Residue replacements in a minibinder against Trichoplax glutathione transferase

The target was a glutathione transferase from Trichoplax.

Target sequence: MVAIKLTYFNAPGRAEIVRLILAQGGVEYTDERIEGKDWPEAKTYLAGKTSLEQAQADEIFDFLTQDLQEHIIKFMFVEKDEDKKAELKKKFIEETAPKGLGFLEKRLENNGGEYFTGNLSYADLAFYQFGKFTEDLLDLEEMAKNFPKLAALYGRVSELPNVKKYKESQS

Starting minibinder sequence: SEELVTVYVDEFIADLLIRYAGLMVSNGVSPEKIKQFLAIIGRASKKLSLEETEELAREASEDLINN

Computed backbone of the complex, before any changes:
Amino acid sequence: MVAIKLTYFNAPGRAEIVRLILAQGGVEYTDERIEGKDWPEAKTYLAGKTSLEQAQADEIFDFLTQDLQEHIIKFMFVEKDEDKKAELKKKFIEETAPKGLGFLEKRLENNGGEYFTGNLSYADLAFYQFGKFTEDLLDLEEMAKNFPKLAALYGRVSELPNVKKYKESQS
Amino acid sequence: SEELVTVYVDEFIADLLIRYAGLMVSNGVSPEKIKQFLAIIGRASKKLSLEETEELAREASEDLINN
């Protein structure tokens, strides 16, 4: 048999999604976290053919990371001018996030309202991680009022036995 | 005897794992097969190009889902 150690160099957000996926899959591994390295910018991943369900999950994952999380990274970690940081943060909270969550709410509704692709997939885990990442940034009560299907999805993922066990081990 | 495989997870490998290990989890693939996948990626990423590693990830995940 083989033992697995995952060593994470510099992948905030993405690394936690990997951990959530492996936890949901019941995979045991040694979790080693290394700080301080610059993250090289990913260019393009070469396309292979994927099933329709994988393509749908990829679309949601790309949206969460590239259209939403990258905006947060910019004002939290990249921009150094305090006035510009505040302007970018305000734009995210008031414009980018509500629009993006509205898009996600509609996509969830169009696919039966339970999971983004109709069945539990890594897109739902990625959304859960987005919610955890932003819980101190966004007004979660207001978001739950405006996007009730996403709020229900978040709660549903939080109660998955393997996810719950993993999150409890992280405290 | 038990082999230890270290997977160095940068942004590229993280995206590979999210997509392909995520697909395997979504299809109910056993933890043992997912560990085989992780070992394959950990060994390949140390020696192969990014393109070769991604193609191997796609091929291995399909094989482990279907077999």

All structures and outcomes reported here are computed predictions and have not been verified by measurement.

The first trial introduced E2D, D15Q, A21R and L23M into the binder and was predicted to be highly damaging. The variant could not be placed reliably on the target. Asp15, in the binder's first helix, had formed a salt bridge with target Arg14, while Ala21 lay beside target Ile21 and Leu22. Arginine may have suited that nonpolar spot poorly, but the four effects could not be separated.

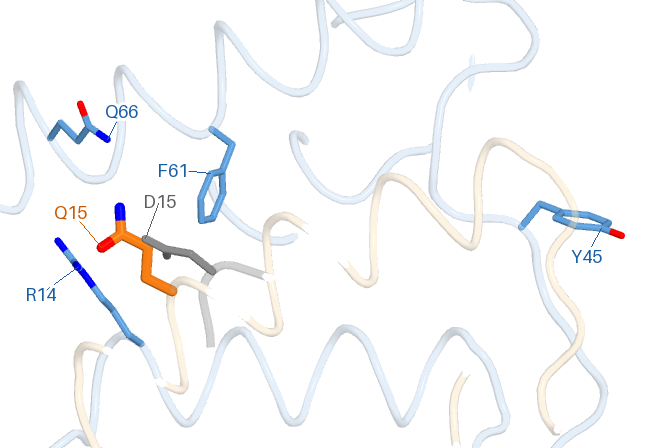
D15Q is shown with target Arg14, Tyr45, Phe61 and Gln66, with the old side chain gray, the new one orange and target residues blue. These views use one predicted model apiece and draw its polar contacts as dashes; some don't hold up in repeat predictions, and the text doesn't count them.

In trial 2, S1M, L4W, E11Y and D15W were together expected to reduce affinity, and the binding mode became uncertain. Binder Glu11 and Asp15 had both paired with target Arg14. Exchanging both acids for bulky aromatics may have crowded that site.

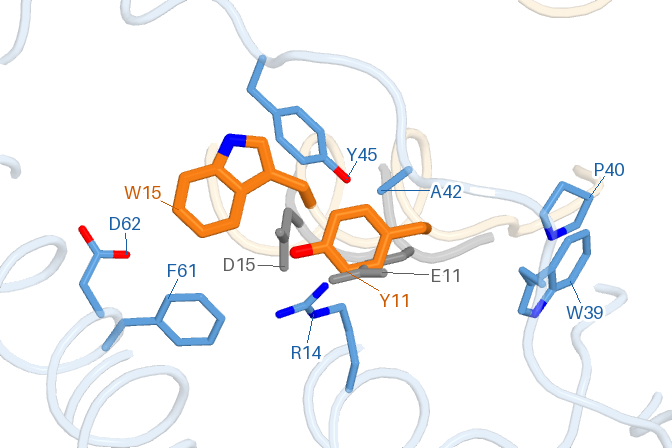
E11Y and D15W are shown near target Arg14, Trp39, Tyr45 and Phe61.

Trial 3 combined L4M, E11W, L17F and P31V, giving a variant predicted to bind more weakly. Binder Met4 extended its strand contacts from target Ala3 to Ile4 and Lys5, and Phe17 and Val31 kept their predecessors' partners. Trp11 still lay against target Arg14 but lost the salt bridge and the contact with Ala42, while binder Ala39 left target Val2. These losses may have outweighed the gain along the strand.

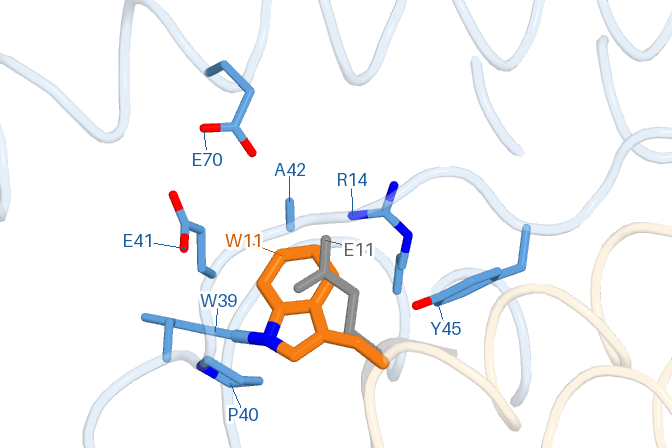
E11W is shown with target Arg14, Trp39, Glu41 and Ala42.

The replacements in trial 4, V5L, R19L, P31L and E62D, were expected to hurt severely. No dependable complex emerged. Binder Val5 had paired through its backbone with target Ala3 and Lys5, and Arg19 had formed salt bridges with target Asp58 and Asp62. Leucine favors strands less than valine and cannot pair with acids, but neither change was tested alone.

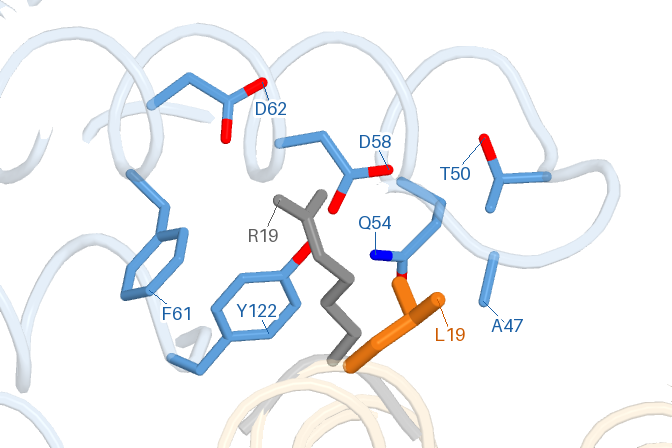
R19L is shown among target Gln54, Asp58, Asp62 and Tyr122.

For trial 5, V9P, D15E, P31V and E54K were predicted to be damaging, and the binder's position was unresolved. Binder Val9, just beyond the strand, had made backbone hydrogen bonds with target Thr7 and Phe9. Proline lacks an amide hydrogen and may have disrupted this pairing. E54K also reversed a charge beside target Tyr45 and Leu46.

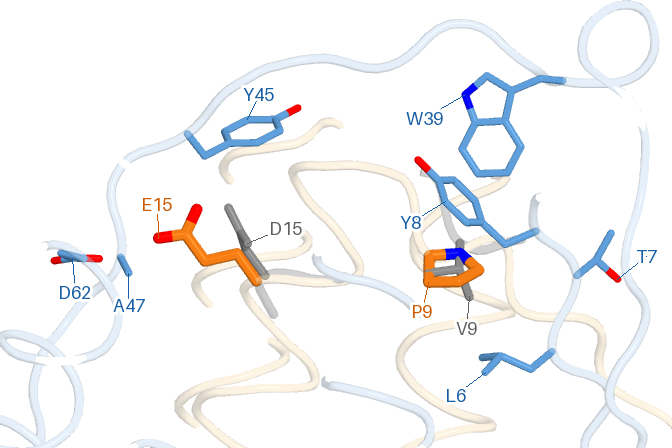
V9P and D15E are shown with target Leu6, Thr7, Tyr8 and Tyr45.

Much weaker binding was predicted in trial 6, which carried L4S, I18V, G22L and V25A and yielded no trustworthy arrangement. Binder Ile18 had nestled among target Arg14, Ile17, Val18, Ile21, Phe61 and Tyr122, with Val25 against target Ile21, Gln24 and Gly25. Shrinking both while enlarging the intervening Gly22 probably spoiled the fit of the first helix.

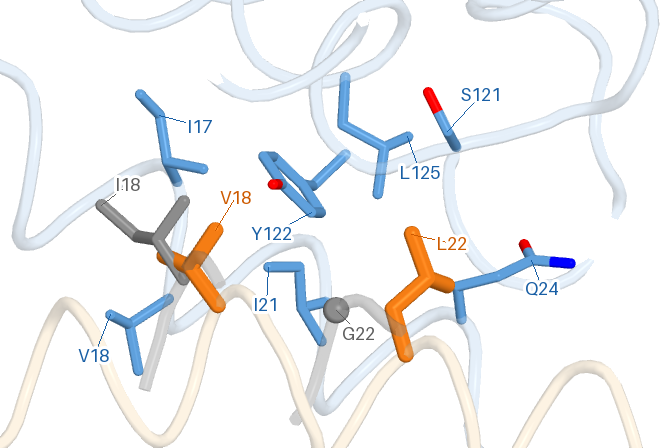
I18V and G22L are shown with target Ile17, Val18, Ile21 and Tyr122.

Trial 7 paired E3L with P31I and was expected to reduce affinity, again without a well-defined complex. Binder Glu3 had bonded to target Ala3 through its backbone, and Pro31 had rested on target Gly26 and Val27. Proline suits the start of a helix better than isoleucine does, which may have mattered here in the second helix.

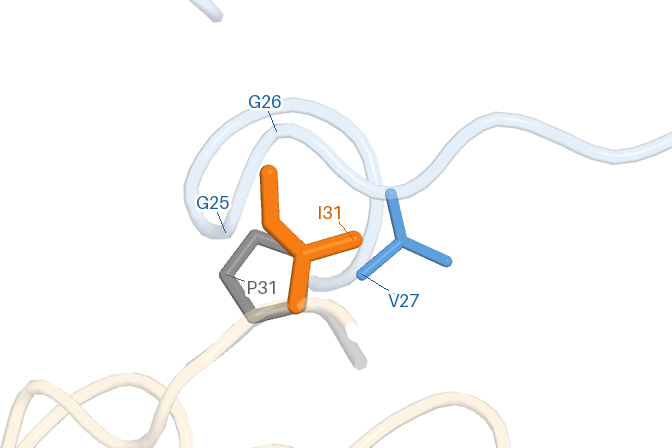
P31I is shown beside target Gly25, Gly26 and Val27.

The variant in trial 8, with E2K, V5A, V9I and D10V, was predicted to bind more weakly and could not be docked with certainty. Binder Val5 and Val9 had both joined the backbone pairing with the target strand, whereas Asp10 only grazed target Trp39. Alanine's lower strand preference was one possible cause.

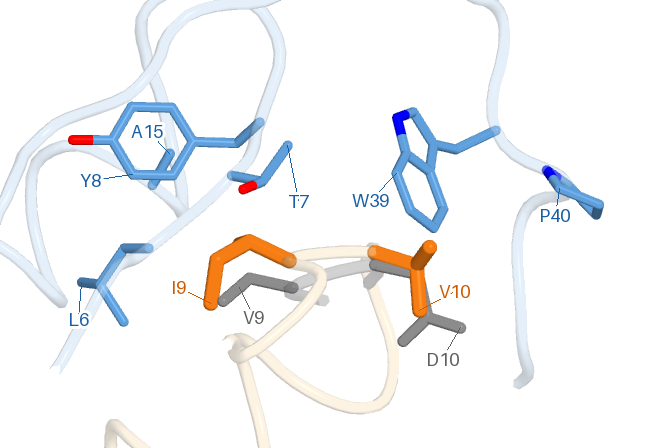
V9I and D10V are shown with target Leu6, Thr7, Tyr8 and Trp39.

In trial 9, D15Y and Y20H were predicted to be tolerated, with little net change, and were not retained. Binder Tyr15 gave up the salt bridge and only brushed target Arg14 and Asp58. His20 lost a marginal contact with target Gln54, and binder Val9 lost its bond to target Phe9. The Asp15 salt bridge therefore appeared dispensable, and its loss was unlikely to explain trial 1 or 2 alone.

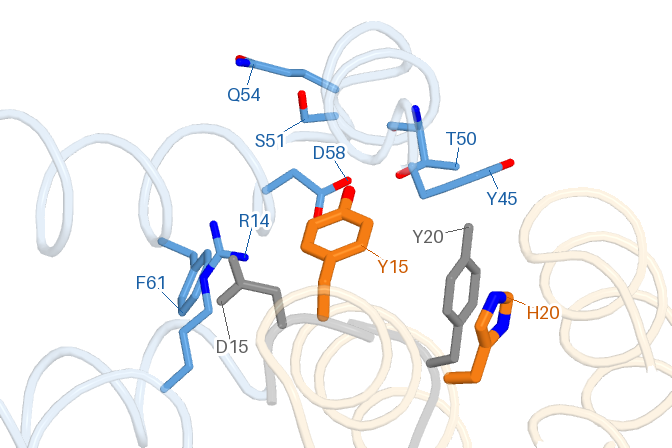
D15Y and Y20H are shown with target Arg14, Gln54, Asp58 and Phe61.

E3W and V7I, tested in trial 10, were expected to hurt. Both strand residues kept their backbone bonds, and Ile7 still touched target Leu6. Elsewhere, binder Tyr8 and Val9 lost contacts with target Phe9, and binder Glu54 left target Leu46. The larger side chains may have shifted the binder, although their own contacts did not explain the result.

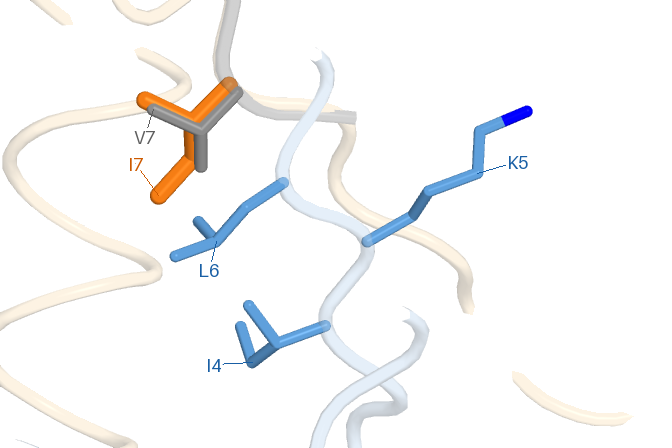
V7I is shown against target Ile4, Lys5 and Leu6.

Trial 11 introduced E3D and L23I, which were expected to leave affinity about the same and were not carried forward. Binder Asp3 preserved the backbone bond to target Ala3, and Ile23 stayed against target Gln54, consistent with conservative replacements.

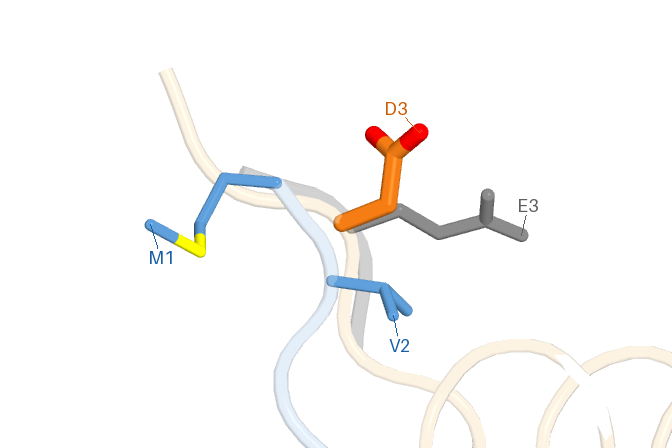
E3D is shown near target Met1 and Val2.

In trial 12, E3N, E11D, F12M and A14K were predicted to be damaging, leaving no reliable binding mode. Binder Phe12 had leaned on target Tyr45, and Ala14 on target Arg14. A long, positively charged lysine beside that arginine may have introduced both crowding and repulsion.

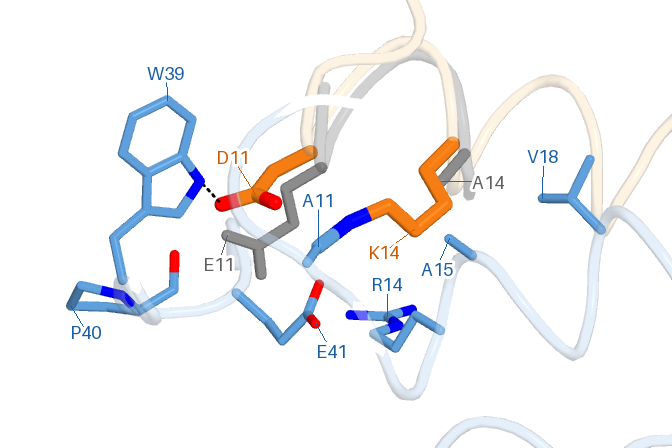
E11D and A14K are shown with target Arg14, Val18 and Trp39.

The R19A and L23F pair in trial 13 was predicted to be tolerated without gain, so the starting design remained the running best. Binder Ala19 lost the salt bridges to target Asp58 and Asp62 but made a backbone hydrogen bond to target Gln54, which Phe23 also touched. Binder Tyr8 and Val9 lost their contacts with target Phe9. Neither those contacts nor the Arg19 charge seemed essential here.

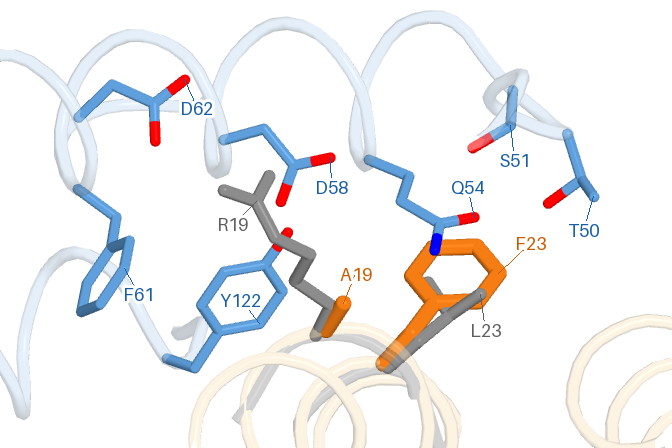
R19A and L23F are shown with target Gln54, Asp58 and Asp62.

Trial 14 combined I18F, K35W, L38K and R58Y and was expected to reduce affinity sharply. No credible complex was obtained. Phenylalanine may have overfilled the site occupied by binder Ile18, and lysine put a charge where binder Leu38 had met the nonpolar target residues Ile4 and Leu22.

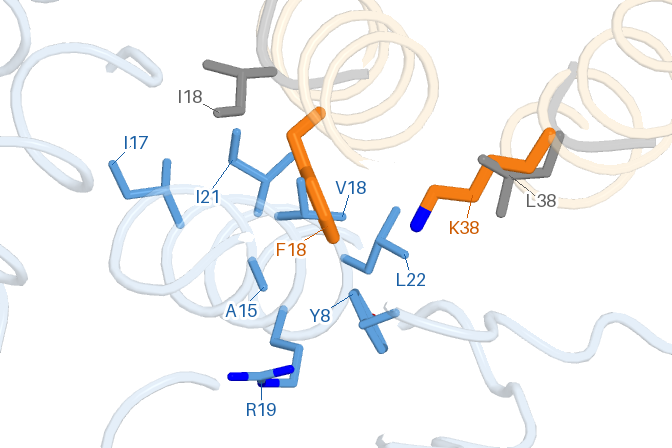
I18F and L38K are shown on the earlier design's pose with target Ile17, Val18, Ile21 and Leu22.

With L23T and K35Y, the variant in trial 15 was predicted to bind much more tightly and became the running best. Binder Thr23 hydrogen-bonded to target Gln54, which leucine had merely touched. Tyr35 kept Lys35's bond to the backbone of target Val2 and added one to that of Ile4, while losing contact with Val27.

Binder Phe12 also gained target Thr44 and Leu46, and binder Asp15 gained Leu46, although packing loosened at binder Arg19, Pro31 and Ala39. Better polar matching and closer engagement of the target loop may both have contributed, but neither replacement was isolated.

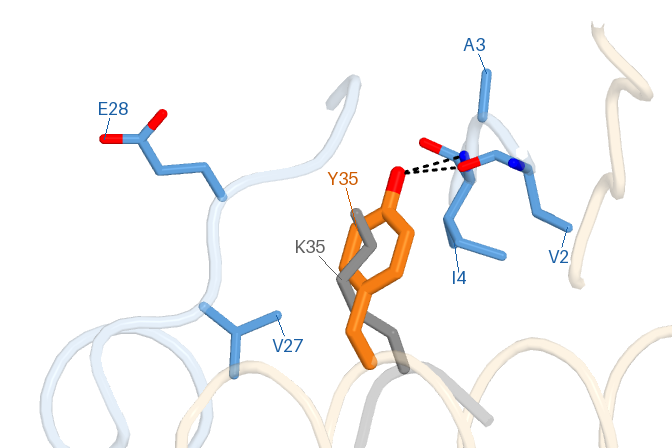
K35Y is shown with target Val2, Ala3, Ile4 and Val27.

Trial 16 added E3D, V9L, E11T and Y35I to that design; the set was expected to enhance affinity and became the running best. Binder Leu9 traded target Leu6 for Val18 while keeping Tyr8 and the backbone bond to Thr7. Thr11 settled against target Arg14 and Ala42, where Glu11 had by then made only glancing contact with Arg14 and Glu41. Asp3 kept the bond to target Ala3 but lost one to Met1.

Binder Ile35 gave up tyrosine's hydrogen bonds and packed against target Val2, Ile4 and Val27, suggesting that nonpolar contact could serve in their place. Binder Arg19 gained target Tyr122 and Pro31 regained target Val27, while binder Leu50 left target Thr44.

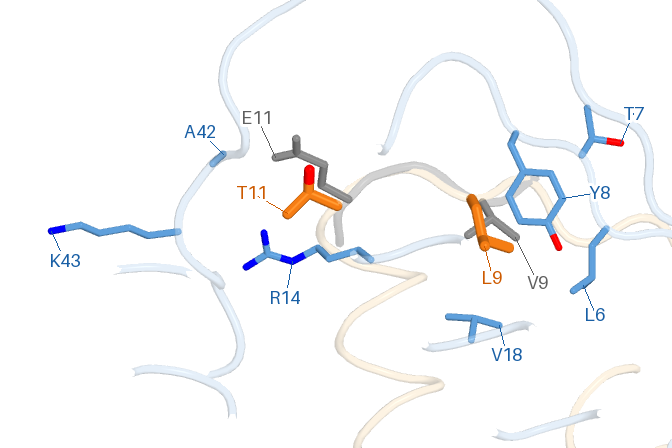
V9L and E11T are shown with target Tyr8, Arg14, Val18 and Ala42.

In trial 17, E2L, A21V, G22N and L38A were predicted to be highly damaging, and the complex was poorly defined. Binder Ala21 and Gly22 had both lain close to target Ile21, perhaps leaving little room for larger residues. Alanine was also probably too short to replace binder Leu38 against target Ile4 and Leu22.

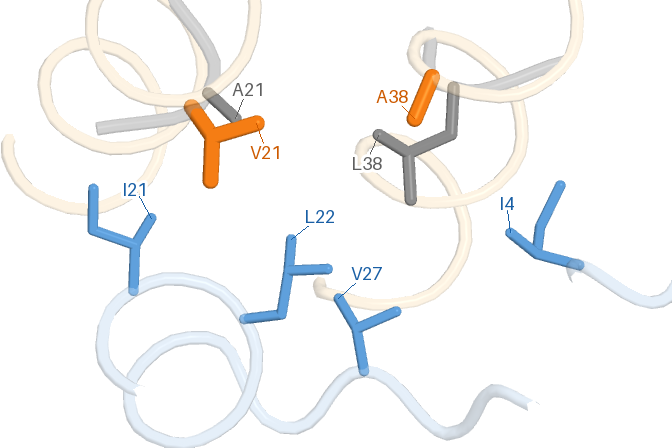
L38A and A21V are shown on the earlier design's pose with target Ile4, Ile21, Leu22 and Val27.

Trial 18 carried T6E, V7D, L9I and R19I and was expected to hurt badly, with no convincing placement. Binder Thr6 and Val7 had touched target Lys5 and Leu6, respectively. Aspartate is a poor strand former and an unsuitable partner for leucine, making V7D a plausible cause. Isoleucine also could not reproduce binder Arg19's salt bridge to target Asp58.

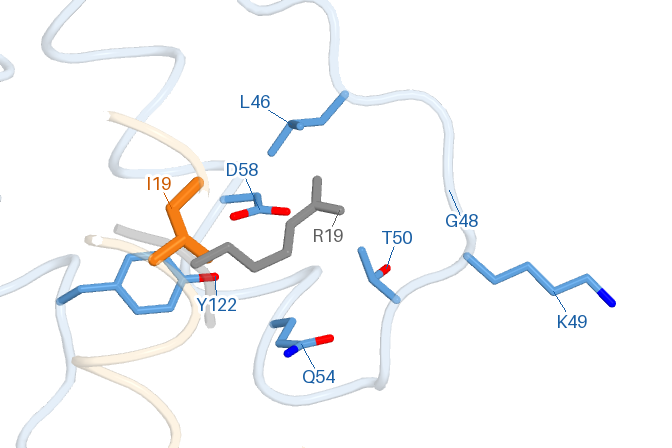
R19I is shown on the earlier design's pose with target Leu46, Thr50, Gln54, Asp58 and Tyr122.

The L9I and E54R variant in trial 19 was predicted to bind much more weakly. Binder Ile9 stayed by target Thr7 and Tyr8 but no longer reached Val18. In the third helix, Glu54 had packed on target Leu46 and Ala47 and hydrogen-bonded to the backbone of Ala47 and Gly48, whereas Arg54 touched only target Tyr45. Binder Phe12 also lost target Leu46. Arginine cannot accept hydrogen bonds as a carboxylate does, which may have released the loop, although L9I could have shared responsibility.

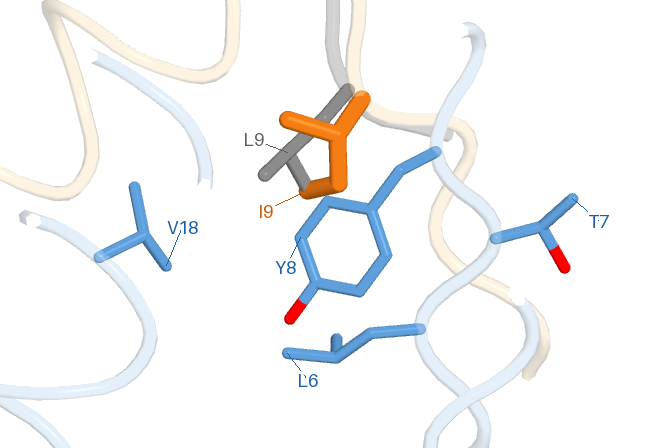
L9I is shown with target Leu6, Thr7, Tyr8 and Val18.

The overall best was the design from trial 16, carrying E3D, V9L, E11T, L23T and Y35I, the last at the position that began as Lys35. It was predicted to bind much more tightly than the starting design, with a confidently modelled interface.

Final sequence: SEDLVTVYLDTFIADLLIRYAGTMVSNGVSPEKIIQFLAIIGRASKKLSLEETEELAREASEDLINN

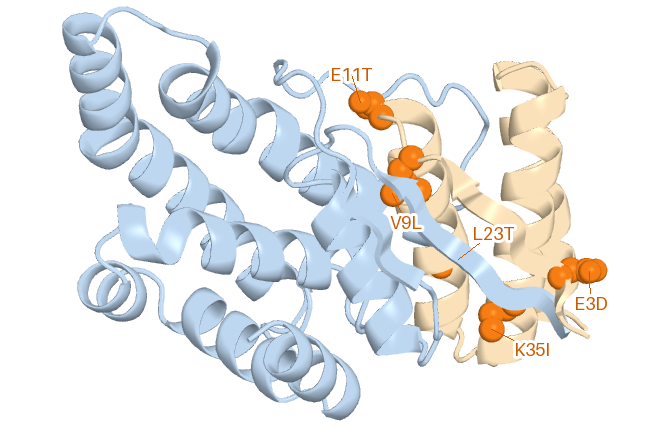
The final complex is shown with the target pale blue, the binder pale orange and side chains that differ from the start as orange spheres.

Overall, the predictions favored a binder strand paired with target Ala3, Lys5 and Thr7, with valines at binder positions 5 and 7 and Leu9 reaching target Val18. They favored aliphatic side chains on the target's nonpolar surface: binder Ile18 among target Ile17, Val18, Ile21, Phe61 and Tyr122, binder Val25 on target Ile21, and binder Ile35 and Leu38 around target Ile4. Small residues were preferred at binder positions 14, 21 and 22, and proline at 31.

At the margins, the predictions favored binder Thr11 beside target Arg14, a hydrogen-bonding Thr23 facing target Gln54, and binder Phe12 and Glu54 engaging the target loop from Tyr45 to Gly48. The salt bridges of binder Asp15 and Arg19 were retained but appeared replaceable in the starting design. The changes to avoid were proline or aspartate in the paired segment, resizing Ile18, charging or shortening Leu38, and a positive charge at binder position 54. Because every trial combined replacements, these individual preferences remained inferences.